# Swapping residues in an antibody against an ankyrin repeat protein

The target is an ankyrin repeat domain-containing protein from Paenibacillus, possibly a single domain of it. The site spans its N-terminal segment, helical surfaces and adjoining loops.

Target: MCWGWTALHQAVDLSIDGTLQTGGSPGEEPVDILEYLLDRGADVHITDSKGSSPIDVAMSYKSEKIVQFLQEYRPVQPD

Starting antibody Fv: VH: EVQLVESGGGLVQPGGSLRLSCATSGFYSDNPNVSWVRQPPGKALEWLGFIIILGPSETTEYSASVKGRFSISRDNSQSILYLQMNTLRAEDSATYYCARIRLSGGPLNYWGQGTSVTVSS VL: DIVMTQSPSSLAVSAGEKVTMSCKSSQSLFYSNDNNNLLAWYQQKPGQSPKLLIYWASTRYSGVPDRFTGSGSGTDFTLTINGVQAEDLAVYYCKQSYDLFTFGGGTKLELK

Predicted structure:
């Protein structure tokens, strides 16, 4: 799968897939890795070679929690 | 609970057609990304093709061995994917699996139990 | 197309022994964008569907015992079973996901 996925694309996919593997439900997806990447400048709108963004990955899974988290994320401002 | 269930296998004559179904459940989306894989009796696994849906895009790809004869489609109103098999040959006799693709890395992490296809020679 | 070659085609060992099997690809599976090798290992027990064991060449899937170890990079990959158990009787397949998918021919593990 050589689509030029960023770390954020992969983290979204893995967060949702990891929830599936443990028998979790929608709304239980962890966001800690997503927040870590976003705090370090990851771009929610950057697209892969097929035109899909990290938000598009979450939308394809219908993960309302991850979609909302990515859409509402605000960068941490320096003190 | 995550499930994939294949159906539609059976006996078919050479040159015939058959449509297999892959019913999916327990995924967040009713549109999981799926690969079809077959296994002739006593032989190795063979990848056939996949359907991947991300955002507005739908991508289907096929192995050279079946390209032009097999096609993968989806019923948008139901959690069912199809493998249409045309111009069947004796060497297409196999157990057919559908399997969920995890896009990160591309592993097949959930598999159905398979459906048997026999093409009489 | 990427060709995957597994060896040996079969082997037999006693319970508790270490088993090593090889998977070689016709071209590198290392994807520099991800810093990952796009190779997975599957186990298929008699009469069962395949199960995922290892992805990214060396990452164990959830629930896979730690006696299963994947290693290697580029074109040469190894699955190792440290202390084979009776339930490990299966055929083991490698699969590349770099350019479409391709399975290897499998390695059949038999217990003496």
């Amino acid at each position: 799968m050589c689509w030029g996925w960023t770390a954020l694309h992969q983290a979204v996919d893995l967060s949702i897939d990891g929830t599936l593997q443990t028998g979790g439900s929608p709304g239980e997806e962890p966001v800690d890795i997503l927040e870590y990447l976003l705090d370090r400048g990851a771009d929610v709108h950057i697209t892969d070679s097929k035109g899909s963004s990290p938000i598009d990955v979450a939308m394809s899974y219908k993960s309302e929690k991850i979609v909302q988290f990515l859409q509402e994320y605000r960068p941490v401002q320096p003190d | 609970e995550v499930q994939l269930v294949e159906s539609g296998g059976g006996l078919v004559q050479p040159g015939g057609s058959l449509r297999l179904s892959c019913a999916t459940s327990g995924f967040y989306s009713d549109n999981p990304n799926v690969s079809w894989v077959r296994q002739p009796p006593g032989k190795a696994l063979e990848w056939l093709g996949f359907i991947i849906i991300l955002g507005p895009s739908e991508t289907t790809e096929y192995s050279a061995s079946v390209k032009g004869r097999f096609s993968i489609s989806r019923d948008n109103s139901q959690s069912i994917l199809y493998l249409q098999m045309n111009t069947l040959r004796a060497e297409d006799s196999a157990t057919y699996y559908c399997a969920r693709i995890r896009l990160s890395g591309g592993p097949l992490n959930y598999w159905g139990q398979g459906t048997s296809v026999t093409v009489s020679s | 197309d990427i060709v995957m070659t597994q060896s040996p085609s079969s082997l037999a060992v006693s319970a508790g022994e270490k088993v090593t099997m090889s998977c070689k690809s016709s071209q590198s599976l290392f994807y520099s964008n991800d810093n990952n090798n796009l190779l997975a290992w599957y186990q298929q027990k008699p009469g069962q569907s395949p199960k995922l064991l290892i992805y990214w060449a060396s990452t164990r899937y959830s629930g896979v015992p730690d006696r299963f170890t994947g290693s290697g990079s580029g074109t040469d990959f190894t699955l190792t079973i440290n202390g084979v158990q009776a339930e490990d009787l299966a055929v083991y397949y490698c699969k590349q996901s770099y350019d479409l998918f391709t399975f290897g021919g499998g390695t059949k593990l038999e217990l003496k």

Antibody residues carry H: (heavy) or L: (light) and are numbered sequentially along each chain; target residues have no prefix. All structures and outcomes are computed predictions, unconfirmed by experiment. Each trial modifies the reference, the best design so far.

Trial 1. H:G55I/H:S104V/L:S97N gives a large predicted gain and becomes the reference. H:Ile55 keeps glycine's backbone hydrogen bond to Ser60, adds one to Ser52 and rests against Asp56 and Met59. H:Val104 trades serine's bonds to Asp13 for contact with Trp3 and Trp5, while L:Asn97 preserves a backbone bond to Met1. Burying more nonpolar surface probably helps, though no single swap can be credited.

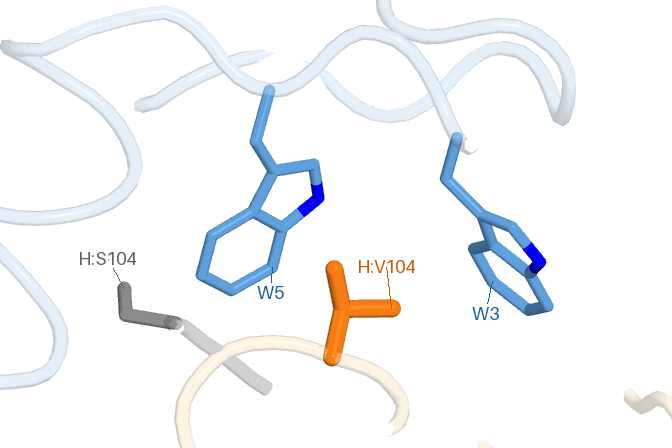
H:S104V near Trp3 and Trp5, with the old binder laid onto the new pose (old side chain gray, new orange, target residues blue). Here and below, any dashes link polar atoms that lie close in one sampled model; the text counts only contacts that most of the models share.

Trial 2. H:F27S/H:I55F/L:L38M comes out behind in the prediction. H:Phe55 loses isoleucine's contacts with Met59 and Ser60, suggesting that a ring fits this helix less well. L:Met38 shifts from Met1 to Cys2, and H:Ser27 remains peripheral.

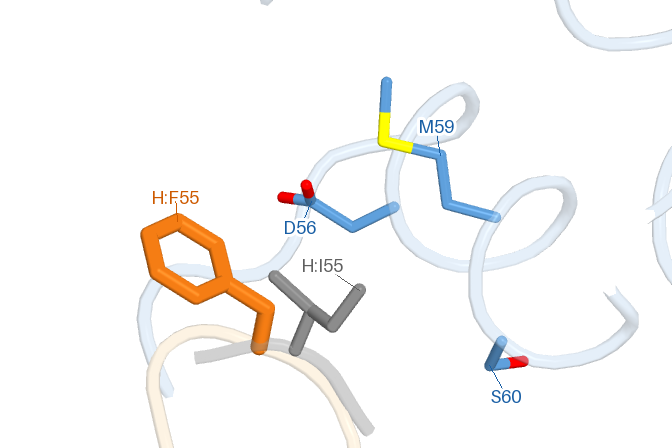
H:I55F beside Asp56, Met59 and Ser60.

Trial 3. With H:G105R/L:Y98V, computed binding goes down sharply. H:Arg105 only grazes Met1 and Gln10, adding bulk and charge without a salt bridge. L:Val98 gives up most of tyrosine's contact with Cys2. Either could be responsible.

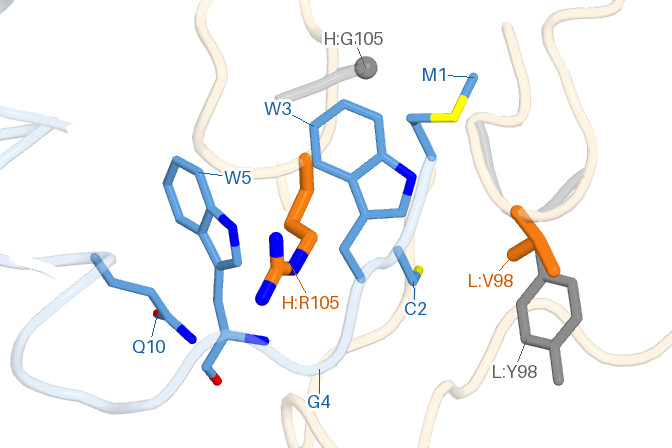
H:G105R/L:Y98V near Met1, Cys2 and Gln10, with the old binder laid onto the new pose.

Trial 4. H:F27L/H:L103R/L:S62G is predicted to be very damaging, and no reliable complex emerges. H:Leu103 had lain against Gln10, Asp13 and Leu14, whereas the other two positions hardly reached the target. Replacing that leucine with a long, charged side chain is a plausible cause.

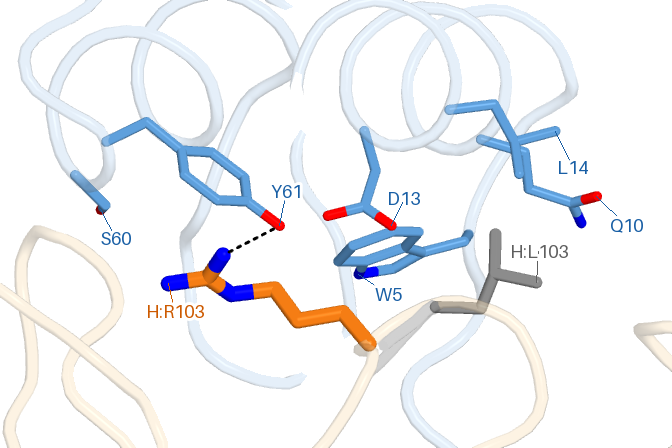
H:L103R with Gln10, Asp13 and Leu14.

Trial 5. H:L54Y/L:N97M underperforms badly in silico. H:Tyr54 exchanges leucine's contact with Tyr61 for hydrogen bonds to Trp5 and Asp48 and packing against Lys50, Ser52 and Val57. L:Met97 retains the backbone bond to Met1. Nearby, H:Ile52 leaves Trp3 and H:Pro56 leaves Gly51, but the contacts do not clearly explain so large a drop.

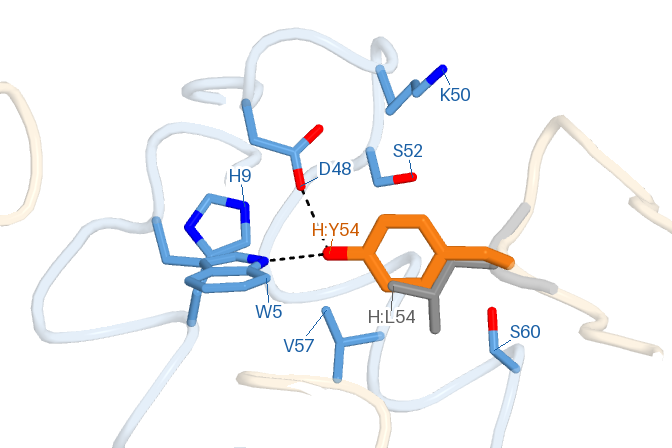
H:L54Y among Trp5, Asp48, Lys50, Ser52 and Val57.

Trial 6. H:Y28W/H:P56D/H:G105W brings a large predicted loss and an uncertain pose. H:Tyr28 had nestled among Ile16, Leu20 and Pro26 while hydrogen bonding to the backbone of Gly24 and Ser25, an arrangement tryptophan may not reproduce. The other swaps remove a rigid proline beside Gly51 and put a bulky ring where glycine skirted Met1.

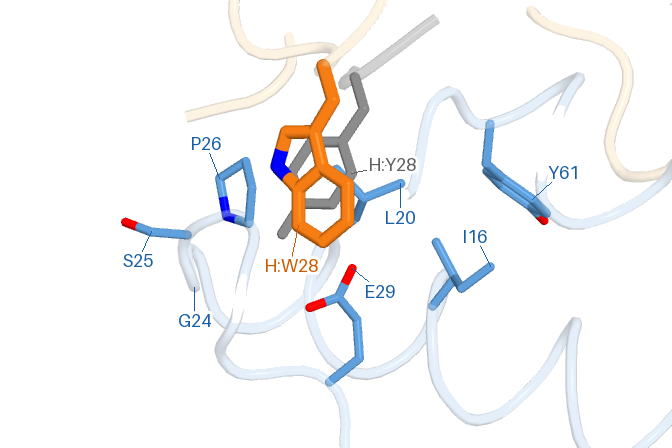
H:Y28W amid Ile16, Leu20, Gly24, Ser25 and Pro26.

Trial 7. H:P56E/L:Y98F falls far behind in the prediction, with no dependable pose to inspect. The original residues touched Gly51 and Cys2, respectively. Losing proline may loosen its loop, although the missing tyrosine hydroxyl could also matter.

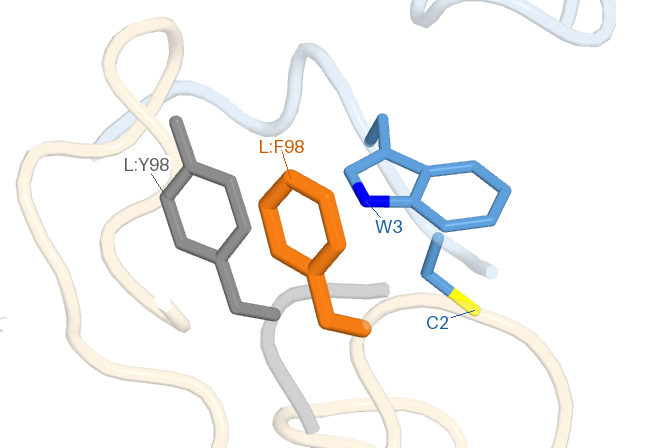
L:Y98F next to Cys2 and Trp3.

Trial 8. H:L54V/H:T59I/H:G105K sends computed binding steeply down, and the antibody cannot be placed reliably. Previously H:Leu54 met Tyr61 and H:Thr59 met Trp3. Arginine, tryptophan and lysine in place of H:Gly105 have now all accompanied large losses, hinting that the loop needs glycine's size or flexibility, though none was tested alone.

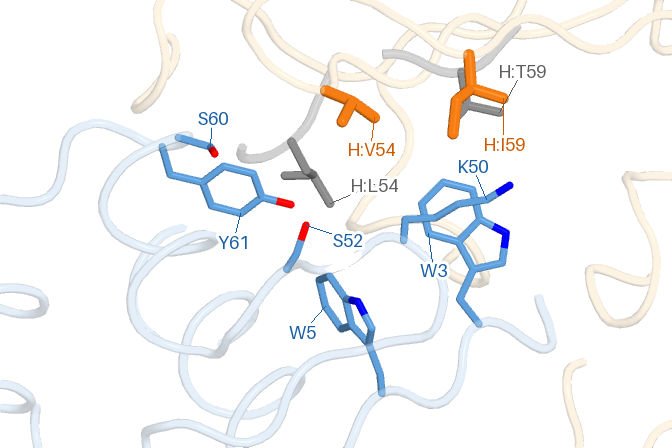
H:L54V/H:T59I near Trp3 and Tyr61, with the variant laid onto the earlier design's pose.

Trial 9. H:I53L/L:N97I is a predicted loss. H:Leu53 brushes Ser60 just as isoleucine did. L:Ile97 loses the backbone bond to Met1 that serine, asparagine and methionine all made, perhaps because branching close to the backbone distorts the loop.

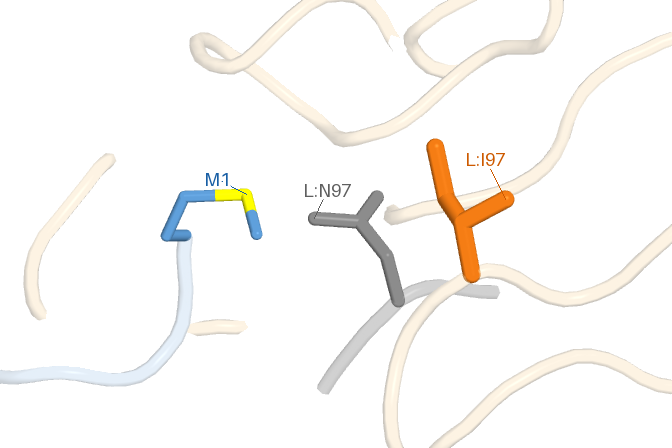
L:N97I and the target's Met1.

Trial 10. H:R102G/L:N36S strongly underperforms in silico, leaving the pose unresolved. H:Arg102 had formed salt bridges with Asp13 and Asp17, while L:Asn36 scarcely reached Gln10. Removing a positive charge from this acidic patch is the likelier explanation.

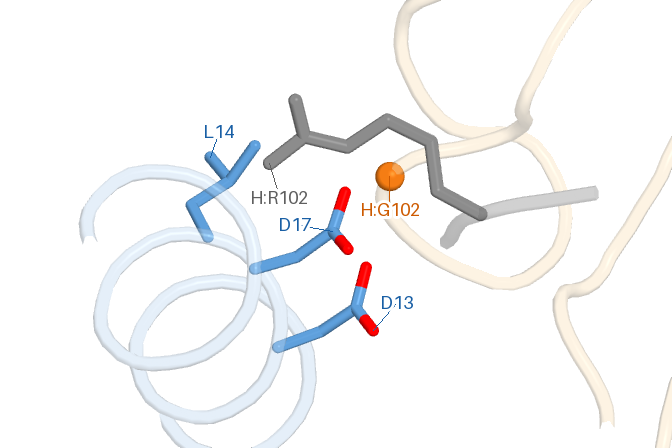
H:R102G opposite Asp13, Leu14 and Asp17.

Trial 11. H:T59V/L:Y31L is predicted to be severely damaging and yields no trustworthy complex. L:Tyr31 had covered Cys2 and hydrogen bonded to the Gly4 backbone, a bond leucine's side chain cannot make. H:Thr59, beside Trp3, also loses a hydroxyl, so both swaps may contribute.

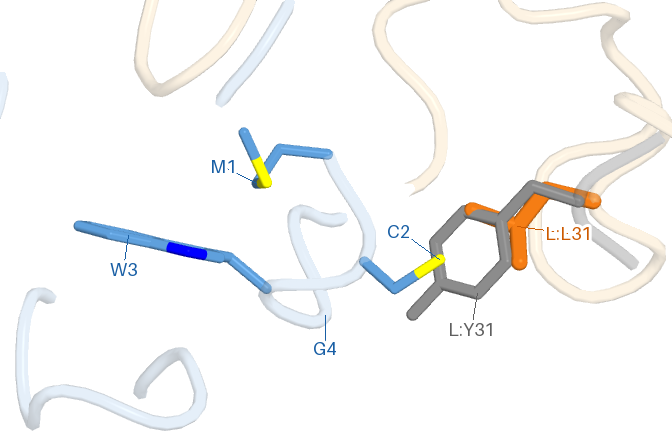
L:Y31L near Cys2 and Gly4, with the variant laid onto the earlier design's pose.

Trial 12. For H:I52F/H:Y110L/L:N33S, the predicted loss is large. H:Phe52 contacts Met1 instead of Trp3, H:Leu110 lacks tyrosine's hydrogen bond to the Gln21 backbone, and L:Ser33 drops a faint contact with Gly4. The bond from L:Asp34 to Gln10 also disappears, so the cost may be spread across the interface.

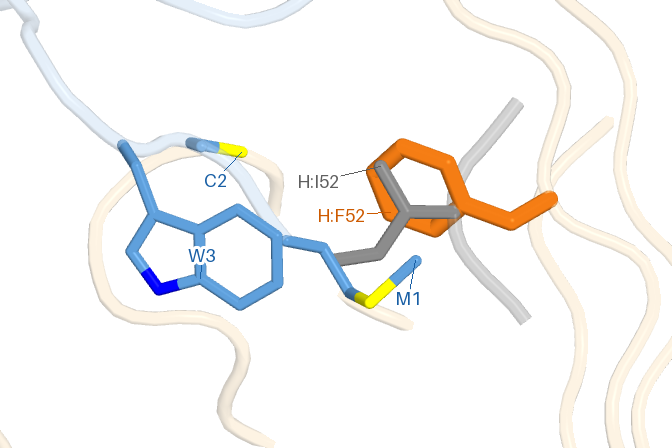
H:I52F alongside Met1, Cys2 and Trp3.

Trial 13. Computed binding goes down with H:L103P/L:Y61F. H:Pro103 touches Trp5 but surrenders leucine's packing against Gln10, Asp13 and Leu14 and its backbone bond to Asp13. Proline has no backbone NH to donate, which may explain the missing bond. L:Phe61 still meets Gln21.

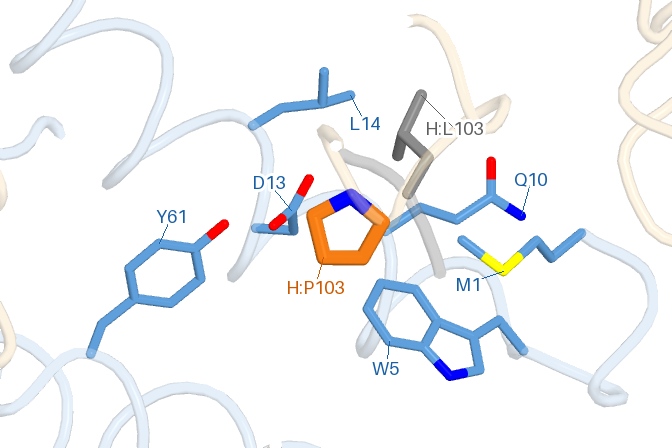
H:L103P with Trp5, Gln10, Asp13 and Leu14.

Trial 14. H:N33R/L:L100M comes out ahead in the prediction and becomes the reference. Where asparagine only skimmed Tyr61, H:Arg33 lies against it, hydrogen bonds to it and forms a salt bridge with Asp13. Arginine's length and charge suit this pairing of an aromatic and an acid. L:Met100 loses a marginal contact with Met1, so arginine is the likelier contributor, though it was not tested separately.

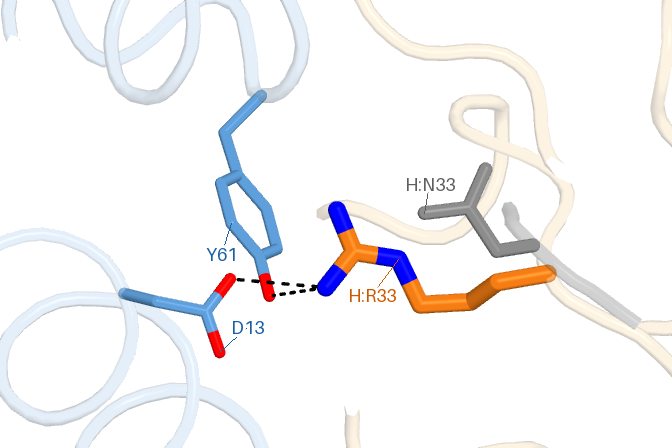
H:N33R beside Asp13 and Tyr61.

Trial 15. H:F27N/H:P56R/H:L103M lands far behind the new reference in the prediction. H:Asn27 leaves Ser25 and Pro26 for Leu20, and H:Arg56 trades proline's contacts with Gly51 and Ser52 for a salt bridge to Asp56. H:Met103 keeps leucine's Trp5 contact and adds Trp3. Both acidic and basic replacements of H:Pro56 have accompanied large losses, suggesting that shape matters more than charge there.

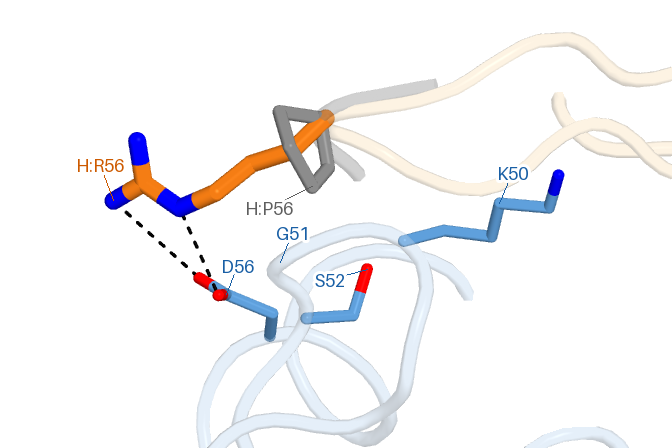
H:P56R near Gly51, Ser52 and Asp56.

Trial 16. H:D30R/H:S57H underperforms in silico. H:Arg30 gains a bond to the Ser60 backbone but replaces aspartate's salt bridge to Lys62 with a close approach of like charges. H:His57 keeps the bond to the Lys50 backbone and adds packing there, making repulsion at Lys62 the more plausible cause.

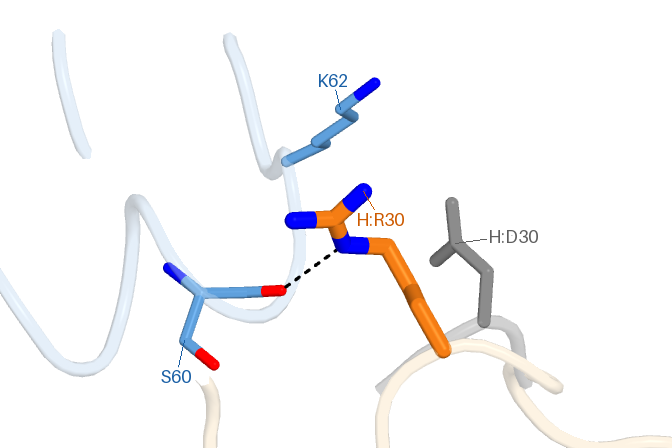
H:D30R facing Ser60 and Lys62.

The best design comes from trial 14. It carries H:N33R/H:G55I/H:S104V/L:S97N/L:L100M and far outperforms the starting antibody in silico.

Final design: VH: EVQLVESGGGLVQPGGSLRLSCATSGFYSDNPRVSWVRQPPGKALEWLGFIIILIPSETTEYSASVKGRFSISRDNSQSILYLQMNTLRAEDSATYYCARIRLVGGPLNYWGQGTSVTVSS VL: DIVMTQSPSSLAVSAGEKVTMSCKSSQSLFYSNDNNNLLAWYQQKPGQSPKLLIYWASTRYSGVPDRFTGSGSGTDFTLTINGVQAEDLAVYYCKQNYDMFTFGGGTKLELK

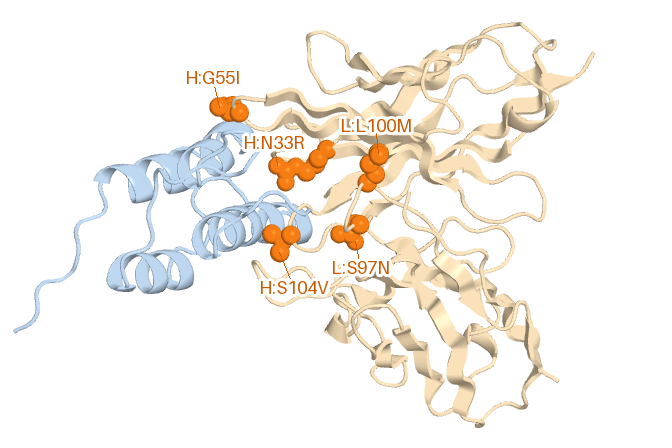
The whole final complex, with the target pale blue, the binder pale orange and side chains that differ from the start as orange spheres.

The predictions favor matched charges: H:Arg33 at Asp13, H:Arg100 at Asp17 and H:Asp30 at Lys62, with H:Arg102 probably worth keeping too. They favor aliphatic side chains around Trp3 and Trp5 (H:Ile52, H:Leu103 and H:Val104) and along the stretch from Ser52 to Ser60 (H:Leu54 and H:Ile55). Aromatic rings complete the modelled interface, with H:Tyr28 against Ile16 and Leu20, and H:Phe50, L:Tyr31, L:Tyr98 and L:Phe101 around the target's N-terminus. Because swaps always came in groups, the cautions are tentative: avoid charged replacements for H:Pro56, bulk in place of H:Gly105, rings in place of H:Leu54 or H:Ile55, removal of contacting tyrosines, and positive charge beside Lys62.